# Editing a minibinder against the phosphatase YitU

The target is 5-amino-6-(5-phospho-D-ribitylamino)uracil phosphatase YitU from Planctomycetota.

Target sequence: MSGPLPTYPHAVRNYDLLAIDLDGTLLDSRGAVSARNARAVREARAAGMRVVICTGRGLVECRAILAKIEQAEPVVVAGGSIIADPVNGKTLHRFAVDLSLVERAVRTLVARRHPALVLKDPAEAGYDYLVVHGEEKHPLDPVTEWWFESMDVRVRYAARLAEDAHPEHTVRVGACGLSGALSEITRDLLAVARGEALVHNFPAVVAPEHASRTADGQSLHILELFSAHANKWSAIQHLAGKWEIPAERIAAIGDEINDVCMIEGAGLGVAMGNAIPAVREAADRRVARNDEDGVAEAVGKVLAGEW

Starting binder, the first baseline: MTRKEKIKEMYFYFYEVYSKPAKENKKYKDLLFELQQLIRPNDFSEEIFKEMDEISEKLIEEIEK

Predicted complex (target, then binder):
């Protein structure tokens, strides 16, 4: 259903594009879309809005969710570094990470005893991740292994980045690990990347059974490095430009650090009840938590013209 | 609990030991990496189980040092 919006009178509705985050937003704490939230997405579409899912997940990692909500229009995946067609898997737009920056980031991670998660544009590479474990063979964490298996992620393994068959198709470099170790790596990455990259560090989404296994109170975090030009907002603006939708007619809903850009940039920024302070401070409006159908609340307000 | 779930629990335990701040143990790391390689194909023949058991025993020995 890509293409120009139908010609409708817009006097009743204030927004034409709804940008919705997945984890912590559309998804509840079990990683599912509630019936009420799914209905809200369908109602937004029926009212003539473009609904754009905007997620840190790669396309393969959200395939089941996109099918559940019957998403046919382009999605923003991999934190904004890829715009994808969810039906055929084609990459519509890509923000690649420069090769020298990939090399520096991977070296930094391996030096800190962490495998590097090198996310590819899968439409070009034919697989989703290259895991660079270093010559010293650093083990991958079991939460990432579980994630790769449960999401049917296509993975290649290498000792050295030089073995990368698709060096020009990297869209993210990342790691998963305990919060203390990743804080140190974040500092190192910012030092080597200064000005050339965005670096985000946030709690990982884990199945409940894996969350209980972090018994010493540490949490698993995701560390992600992107092109300085890649974020959810720049990707949304790329799509909105093609659809001739100005920023003031965009509504965005999110909860985490990688949502701040779209919350600030959109005509309406909506913070989830579970949102971090930075998102709450940036937002124009607040709704209930992800476990309490906050997205459905936001959509209802938007469609009623209350916001 | 299924046999596959027990193997994943075992790996998680050994990884958690590895991830804690402690004196570096290269032998432990190499064994843990090797165990991971056996688990990934999800091919649990009796030969593979024997090899997993052998590596697990060595990992336990390293913990108990």
């Amino acid at each position: 259903m890509s293409g120009p919006l139908p010609t409708y009178p817009h006097a009743v509705r204030n927004y034409d594009l709804l940008a919705i985050d997945l984890d912590g937003t559309l998804l509840d704490s079990r990683g599912a879309v509630s019936a009420r939230n799914a209905r809200a997405v369908r109602e937004a579409r029926a009212a003539g809005m473009r609904v754009v899912i905007c997620t840190g997940r790669g396309l393969v990692e959200c395939r089941a969710i996109l099918a559940k909500i019957e998403q046919a229009e382009p999605v923003v995946v991999a934190g904004g570094s890829i715009i994808a067609d969810p039906v055929n898997g084609k990459t519509l737009h890509r923000f690649a990470v420069d090769l020298s920056l990939v090399e520096r980031a991977v070296r930094t991670l391996v030096a800190r005893r962490h495998p590097a998660l090198v996310l590819k544009d899968p439409a070009e590479a034919g697989y989703d991740y290259l895991v660079v474990h270093g010559e010293e063979k650093h083990p991958l964490d079991p939460v990432t292994e579980w994630w790769f298996e449960s999401m049917d992620v296509r993975v290649r393994y290498a000792a050295r980045l030089a073995e990368d068959a698709h060096p020009e198709h990297t869209v993210r470099v990342g790691a998963c690990g305990l919060s203390g170790a990743l804080s140190e790596i974040t500092r190192d990455l910012l030092a080597v990347a200064r000005g050339e990259a965005l670096v985000h560090n946030f709690p990982a989404v884990v199945a409940p059974e894996h969350a209980s296994r972090t018994a010493d109170g540490q949490s698993l975090h995701i560390l992600e490095l992107f092109s300085a030009h890649a974020n959810k907002w720049s990707a949304i603006q790329h799509l909105a430009g093609k659809w001739e939708i100005p920023a003031e007619r965009i509504a965005a809903i999110g909860d985490e650090i990688n949502d701040v850009c779209m919350i600030e940039g959109a005509g309406l920024g909506v913070a989830m009840g579970n949102a971090i302070p930075a998102v709450r401070e940036a937002a124009d409006r607040r709704v209930a938590r992800n476990d309490e159908d906050g997205v459905a609340e936001a959509v209802g307000k938007v469609l009623a013209g209350e916001w | 609990m299924t046999r596959k779930e027990k193997i994943k629990e075992m790996y998680f335990y050994f990884y958690e030991v590895y991830s804690k701040p402690a004196k570096e143990n290269k032998k432990y790391k190499d064994l843990l990496f090797e165990l991971q390689q056996l688990i990934r194909p999800n091919d649990f023949s009796e030969e593979i189980f024997k090899e997993m058991d052998e590596i697990s025993e060595k990992l336990i020995e390293e913990i108990e040092k």

All structures and binding effects here are computed predictions, untested by experiment.

## Candidate 1

Q: Would K29R + Q36S change predicted binding relative to the baseline?

A: Yes, it becomes much weaker. In the baseline's second helix, Lys29 hydrogen-bonds to the backbone of target Glu136, and Gln36 to target Glu145 and the Leu140 backbone. Arginine is bulkier and serine has less reach, but the candidate cannot be placed reliably, leaving the cause uncertain.

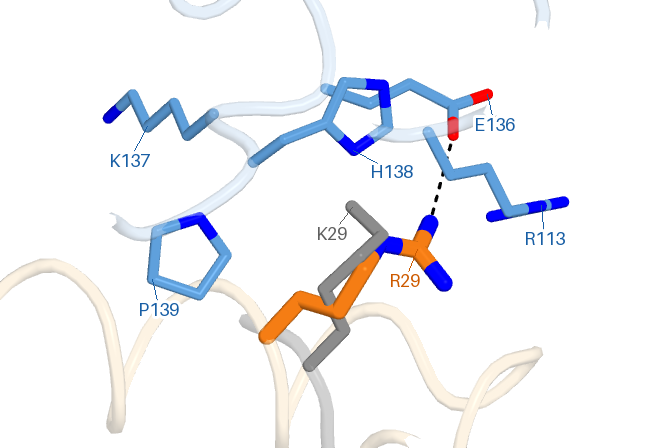
K29R near target Glu136, His138 and Pro139, with the old side chain gray, the new one orange and target residues blue. Each close-up shows one of several predicted models, with close polar atoms joined by dashes; the text follows the consensus of the predictions, so the two can differ.

## Candidate 2

Q: Is E9K + F12A predicted to bind more tightly than the baseline?

A: No, less tightly. In the first helix, Glu9 grazes target Arg213, while Phe12 rests against target Pro142 and Arg213. Neither replacement keeps a stable contact, and the binder shifts. Losing the ring may matter, as may the charge reversal.

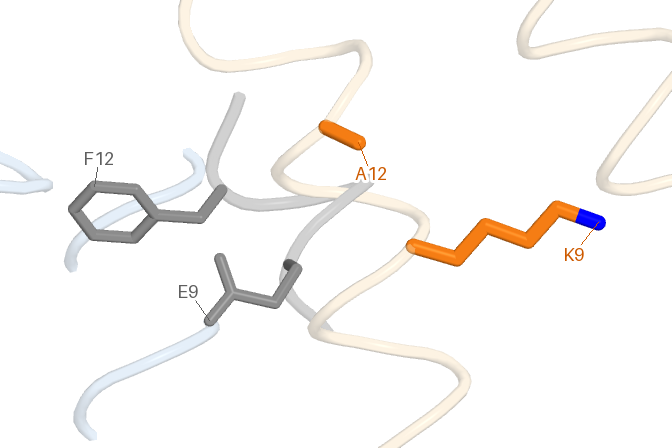
F12A and E9K, with the old binder laid onto the new pose and no target residue close enough to draw.

## Candidate 3

Q: Does K8A + R40M gain or lose predicted affinity?

A: It loses a great deal. Binder Lys8 forms a salt bridge with target Glu149, while binder Arg40 forms one with target Glu145 and hydrogen-bonds to Tyr157. No dependable pose emerges, plausibly because neutral side chains cannot pair with these acids.

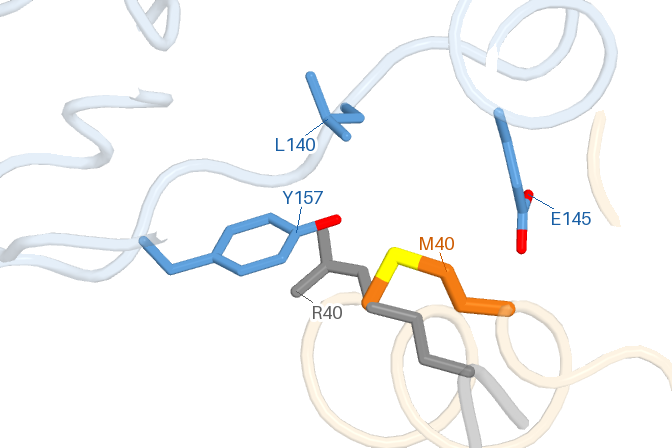
R40M beside target Leu140, Glu145 and Tyr157.

## Candidate 4

Q: With Y15L + E24K, should we expect the binder to improve?

A: No, expect a steep decline. Binder Tyr15 lies against target Pro139, Asp141 and Pro142, and Glu24, in the loop between the helices, pairs with target Arg113. The new pose is uncertain. Leucine may cover too little surface, and lysine could repel the arginine.

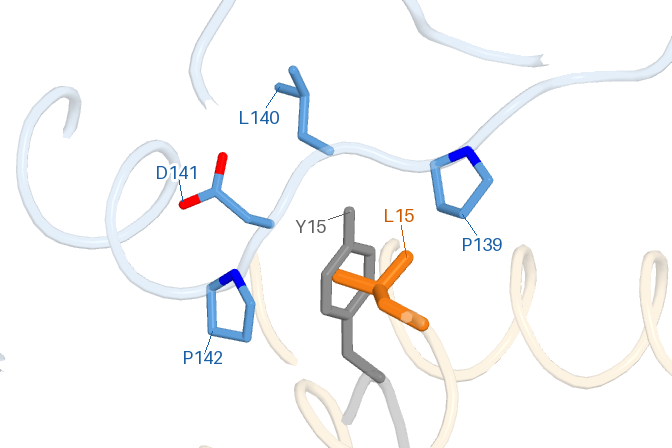
Y15L near target Pro139, Asp141 and Pro142.

## Candidate 5

Q: Does K29A + F33H tend to improve or spoil predicted binding?

A: It spoils it badly. Binder Ala29 gives up the lysine's contacts with target Glu136 and Pro139. Where Phe33 covers target His133, Lys137 and His138, the smaller, more polar histidine meets only Lys137. The binder moves, suggesting that this pair helps hold it against the target loop.

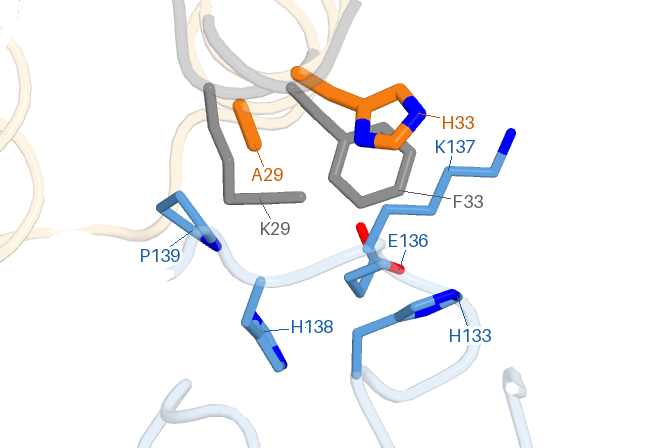
F33H and K29A along the target loop from His133 to Pro139.

## Candidate 6

Q: Would F33H + R40H leave the modelled binding any different?

A: Yes, far weaker, with no trustworthy placement. Histidine is less hydrophobic than binder Phe33. It is also shorter than binder Arg40 and mostly uncharged, so it probably cannot replace the salt bridge to target Glu145.

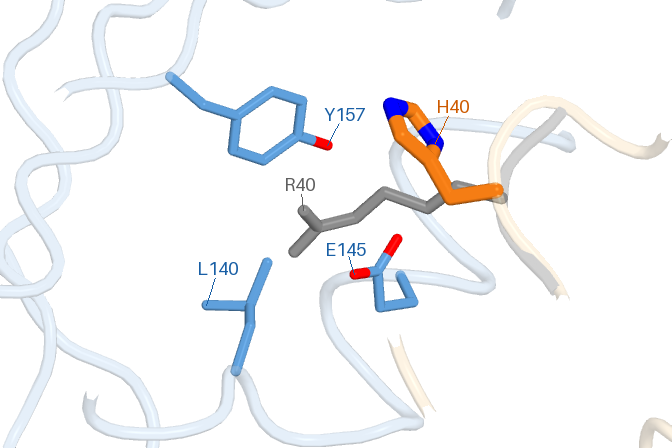
R40H near target Glu145 and Tyr157, with the variant laid onto the earlier pose.

## Candidate 7

Q: Is E9K + E24Q expected to bind more tightly than the baseline?

A: No, less tightly. Binder Lys9 loses the light contact with target Arg213, and neutral Gln24 loses the salt bridge to target Arg113. The binder shifts, and its Lys8, Tyr11 and Phe12 also lose contacts. Both edits make it more positive, which may suit these arginines poorly.

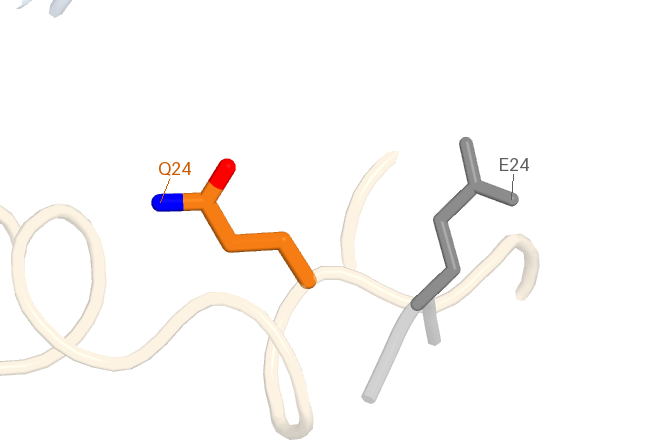
E24Q, with the old binder laid onto the new pose and no target residue near enough to show.

## Candidate 8

Q: Does Y15W + E24D gain or lose predicted affinity?

A: It gains affinity and becomes the baseline. Binder Trp15 gives up target Pro139 but keeps Asp141 and Pro142 and reaches Gly177, Leu178 and Leu220 on the target's strands. Binder Phe12 now meets Leu220 too, while the shorter Asp24 loses the bridge to target Arg113. Extra nonpolar burial by the larger ring is the likely benefit, though the edits are not separated.

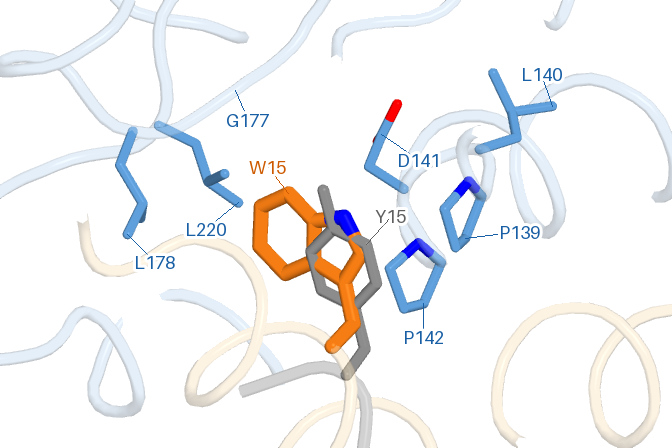
Y15W among target Asp141, Pro142, Gly177, Leu178 and Leu220.

## Candidate 9

Q: If we introduce Q36H + R40F, should we expect improvement?

A: No, expect a large decline. Binder His36 touches target Leu140 and Tyr157 without the glutamine's hydrogen bonds. Binder Phe40 lies against target Glu145 but loses the salt bridge and the hydrogen bond to Tyr157. Covering an acid while removing its polar partners is probably costly.

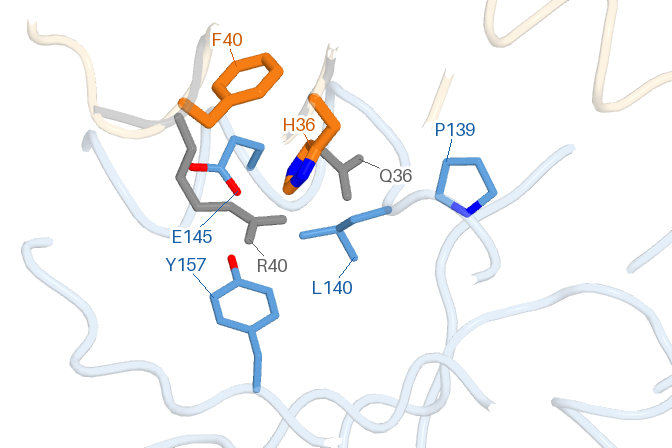
Q36H and R40F near target Leu140, Glu145 and Tyr157.

## Candidate 10

Q: Does E9K + W15Y tend to help or harm predicted binding?

A: It harms it greatly, and the pose becomes unreliable. Binder Glu9 has no lasting contact in this baseline, whereas Trp15 reaches target Leu178 and Leu220. Returning to the smaller tyrosine probably forfeits that reach, although E9K may contribute.

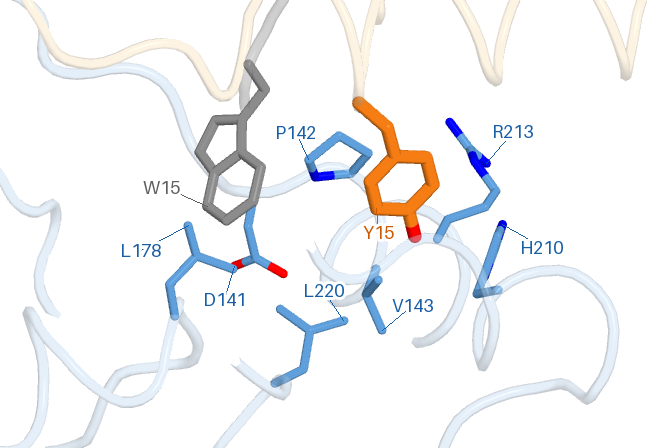
W15Y near target Pro142, Leu178 and Leu220, with the variant laid onto the earlier pose.

## Candidate 11

Q: Would Y11A + F33L alter predicted binding?

A: Yes, it becomes much weaker. Binder Tyr11 hydrogen-bonds to the backbone of target Leu140 and leans on Pro142, while binder Phe33 covers target His133 and Lys137. Alanine lacks the hydroxyl and both replacements lack a ring, which may explain why no clear pose is found.

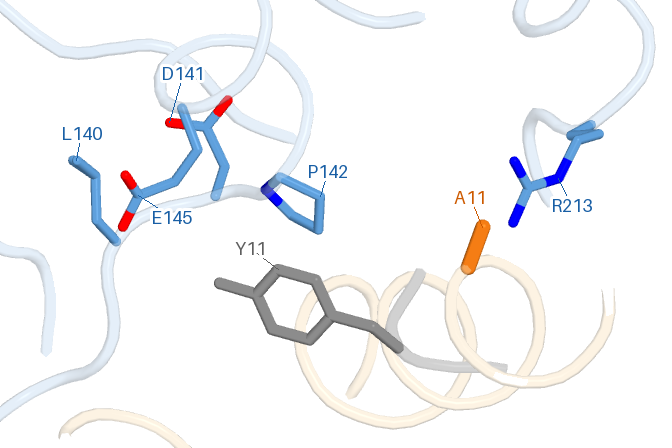
Y11A near target Leu140 and Pro142, with the variant laid onto the earlier pose.

## Candidate 12

Q: Is K8A + L32I predicted to bind more tightly than the baseline?

A: No, less tightly. Binder Ile32 keeps the leucine's contact with target Pro139, but Ala8 only brushes target His210 and cannot bridge to Glu149. The missing charge pair is the likelier cause.

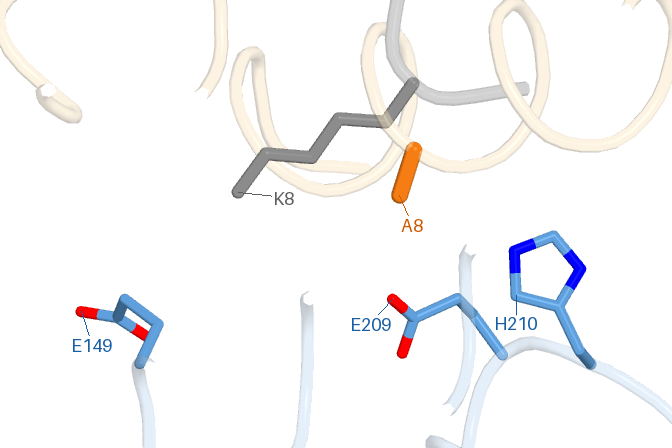
K8A near target Glu149, Glu209 and His210.

## Candidate 13

Q: Does F12Y + K29F gain or lose computed affinity?

A: It loses heavily. Binder Tyr12 keeps target Pro142 but loses Leu220, perhaps because a hydroxyl suits that nonpolar spot poorly. Binder Phe29 meets target Arg113 instead of Glu136, His138 and Pro139, and its ring cannot donate the lysine's hydrogen bond.

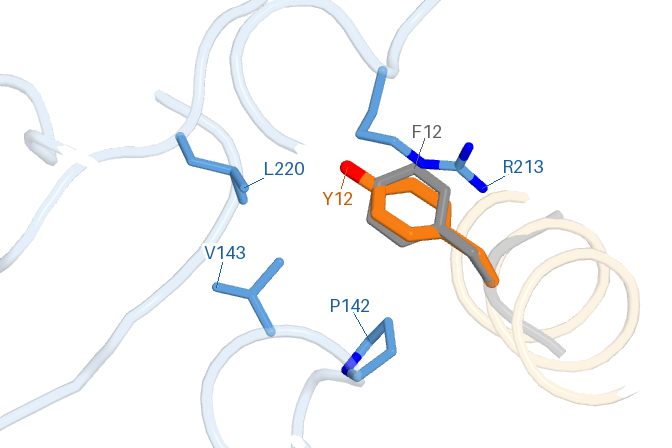
F12Y near target Pro142 and Leu220.

## Candidate 14

Q: Should we expect K29Y + F33W to improve the binder?

A: No, expect a sharp decline. Binder Trp33 adds target His138 to the phenylalanine's contacts, but Tyr29 keeps only target Pro139 and loses the hydrogen bond to the Glu136 backbone. The binder shifts, and its Lys8, Tyr11 and Phe12 lose contacts. The lost bond or the added bulk could be responsible.

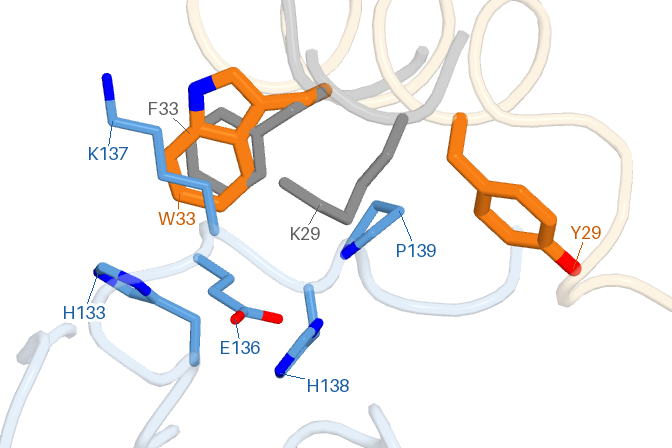
F33W and K29Y beside target His133, Glu136, Lys137, His138 and Pro139.

## Candidate 15

Q: Does E16L + N25D tend to improve or spoil predicted binding?

A: It improves it, and both edits enter the baseline. In the first helix, Leu16 trades the glutamate's hydrogen bond to the backbone of target Ala215 for glancing contact with Leu178 and Thr214. Binder loop position 25 has no persistent contact before or after. Leucine may suit the nonpolar surroundings, but the contacts do not clearly explain the gain.

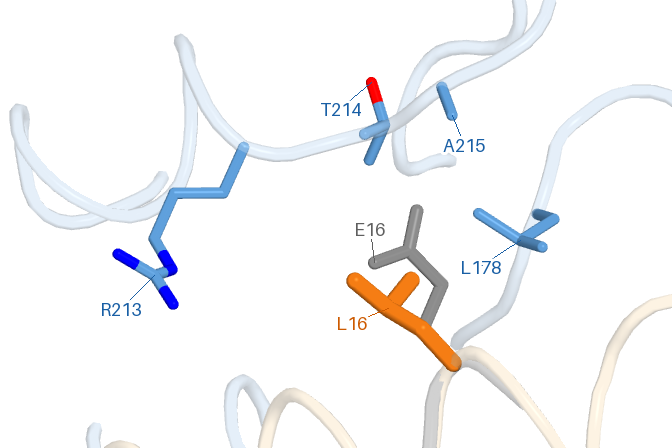
E16L near target Leu178, Thr214 and Ala215.

## Candidate 16

Q: Would S19A + Q36S change predicted binding?

A: No, it is essentially the same, and the baseline stays. Binder Ala19 touches target Leu178 as serine does. Binder Ser36 loses the hydrogen bonds to target Leu140 and Glu145, while binder Lys4 gains a salt bridge to target Glu149. Gln36 seems dispensable in this setting.

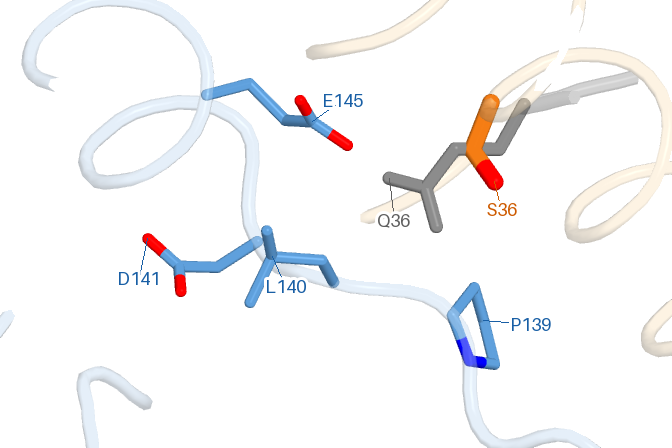
Q36S near target Leu140 and Glu145.

## Candidate 17

Q: Is S19A + K29R expected to bind more tightly than the baseline?

A: No, about as tightly, so neither edit is kept. Binder Ala19 again meets target Leu178, and Arg29 preserves the lysine's salt bridge and backbone hydrogen bond with target Glu136. K29R and Q36S are thus each tolerated alongside S19A, despite faring badly together in candidate 1. Their combination or the different baseline may account for that.

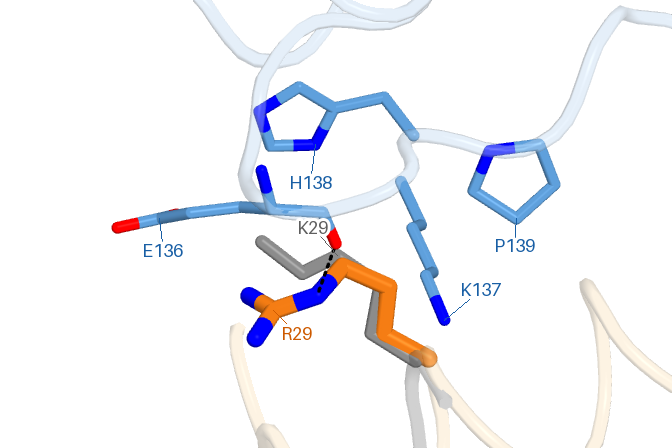
K29R beside target Glu136, His138 and Pro139.

## What the predictions favor

The best design is candidate 15, which carries Y15W + E16L + E24D + N25D and is predicted to bind far better than the start, with a confidently modelled interface.

Final sequence: MTRKEKIKEMYFYFWLVYSKPAKDDKKYKDLLFELQQLIRPNDFSEEIFKEMDEISEKLIEEIEK

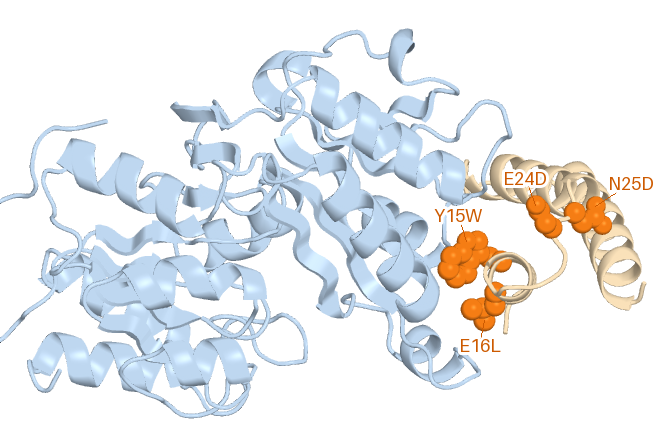
The final complex, with the target pale blue, the binder pale orange and side chains that differ from the start as orange spheres.

The predictions favor a nonpolar core on the binder's first helix: Trp15 and Phe12 against target Pro142 and Leu220, with Leu16 and a small residue at 19 near target Leu178. Along the target's loops, binder Tyr11 hydrogen-bonds to the Leu140 backbone and Tyr18 to Arg113 and His138, while Leu32 and Phe33 cover Pro139.

Long, positive side chains suit the surrounding target acids: binder Lys8 for Glu149, lysine or arginine at 29 for Glu136, and Arg40 for Glu145. Binder position 36 can accept serine in the final background, and a salt bridge from position 24 appears optional.

Because the edits come in pairs, individual effects remain inferences. The predictions argue against removing those positive charges, shrinking the rings at 11, 12, 15 or 33, placing aromatics at 29 or 40, and introducing lysine at 9.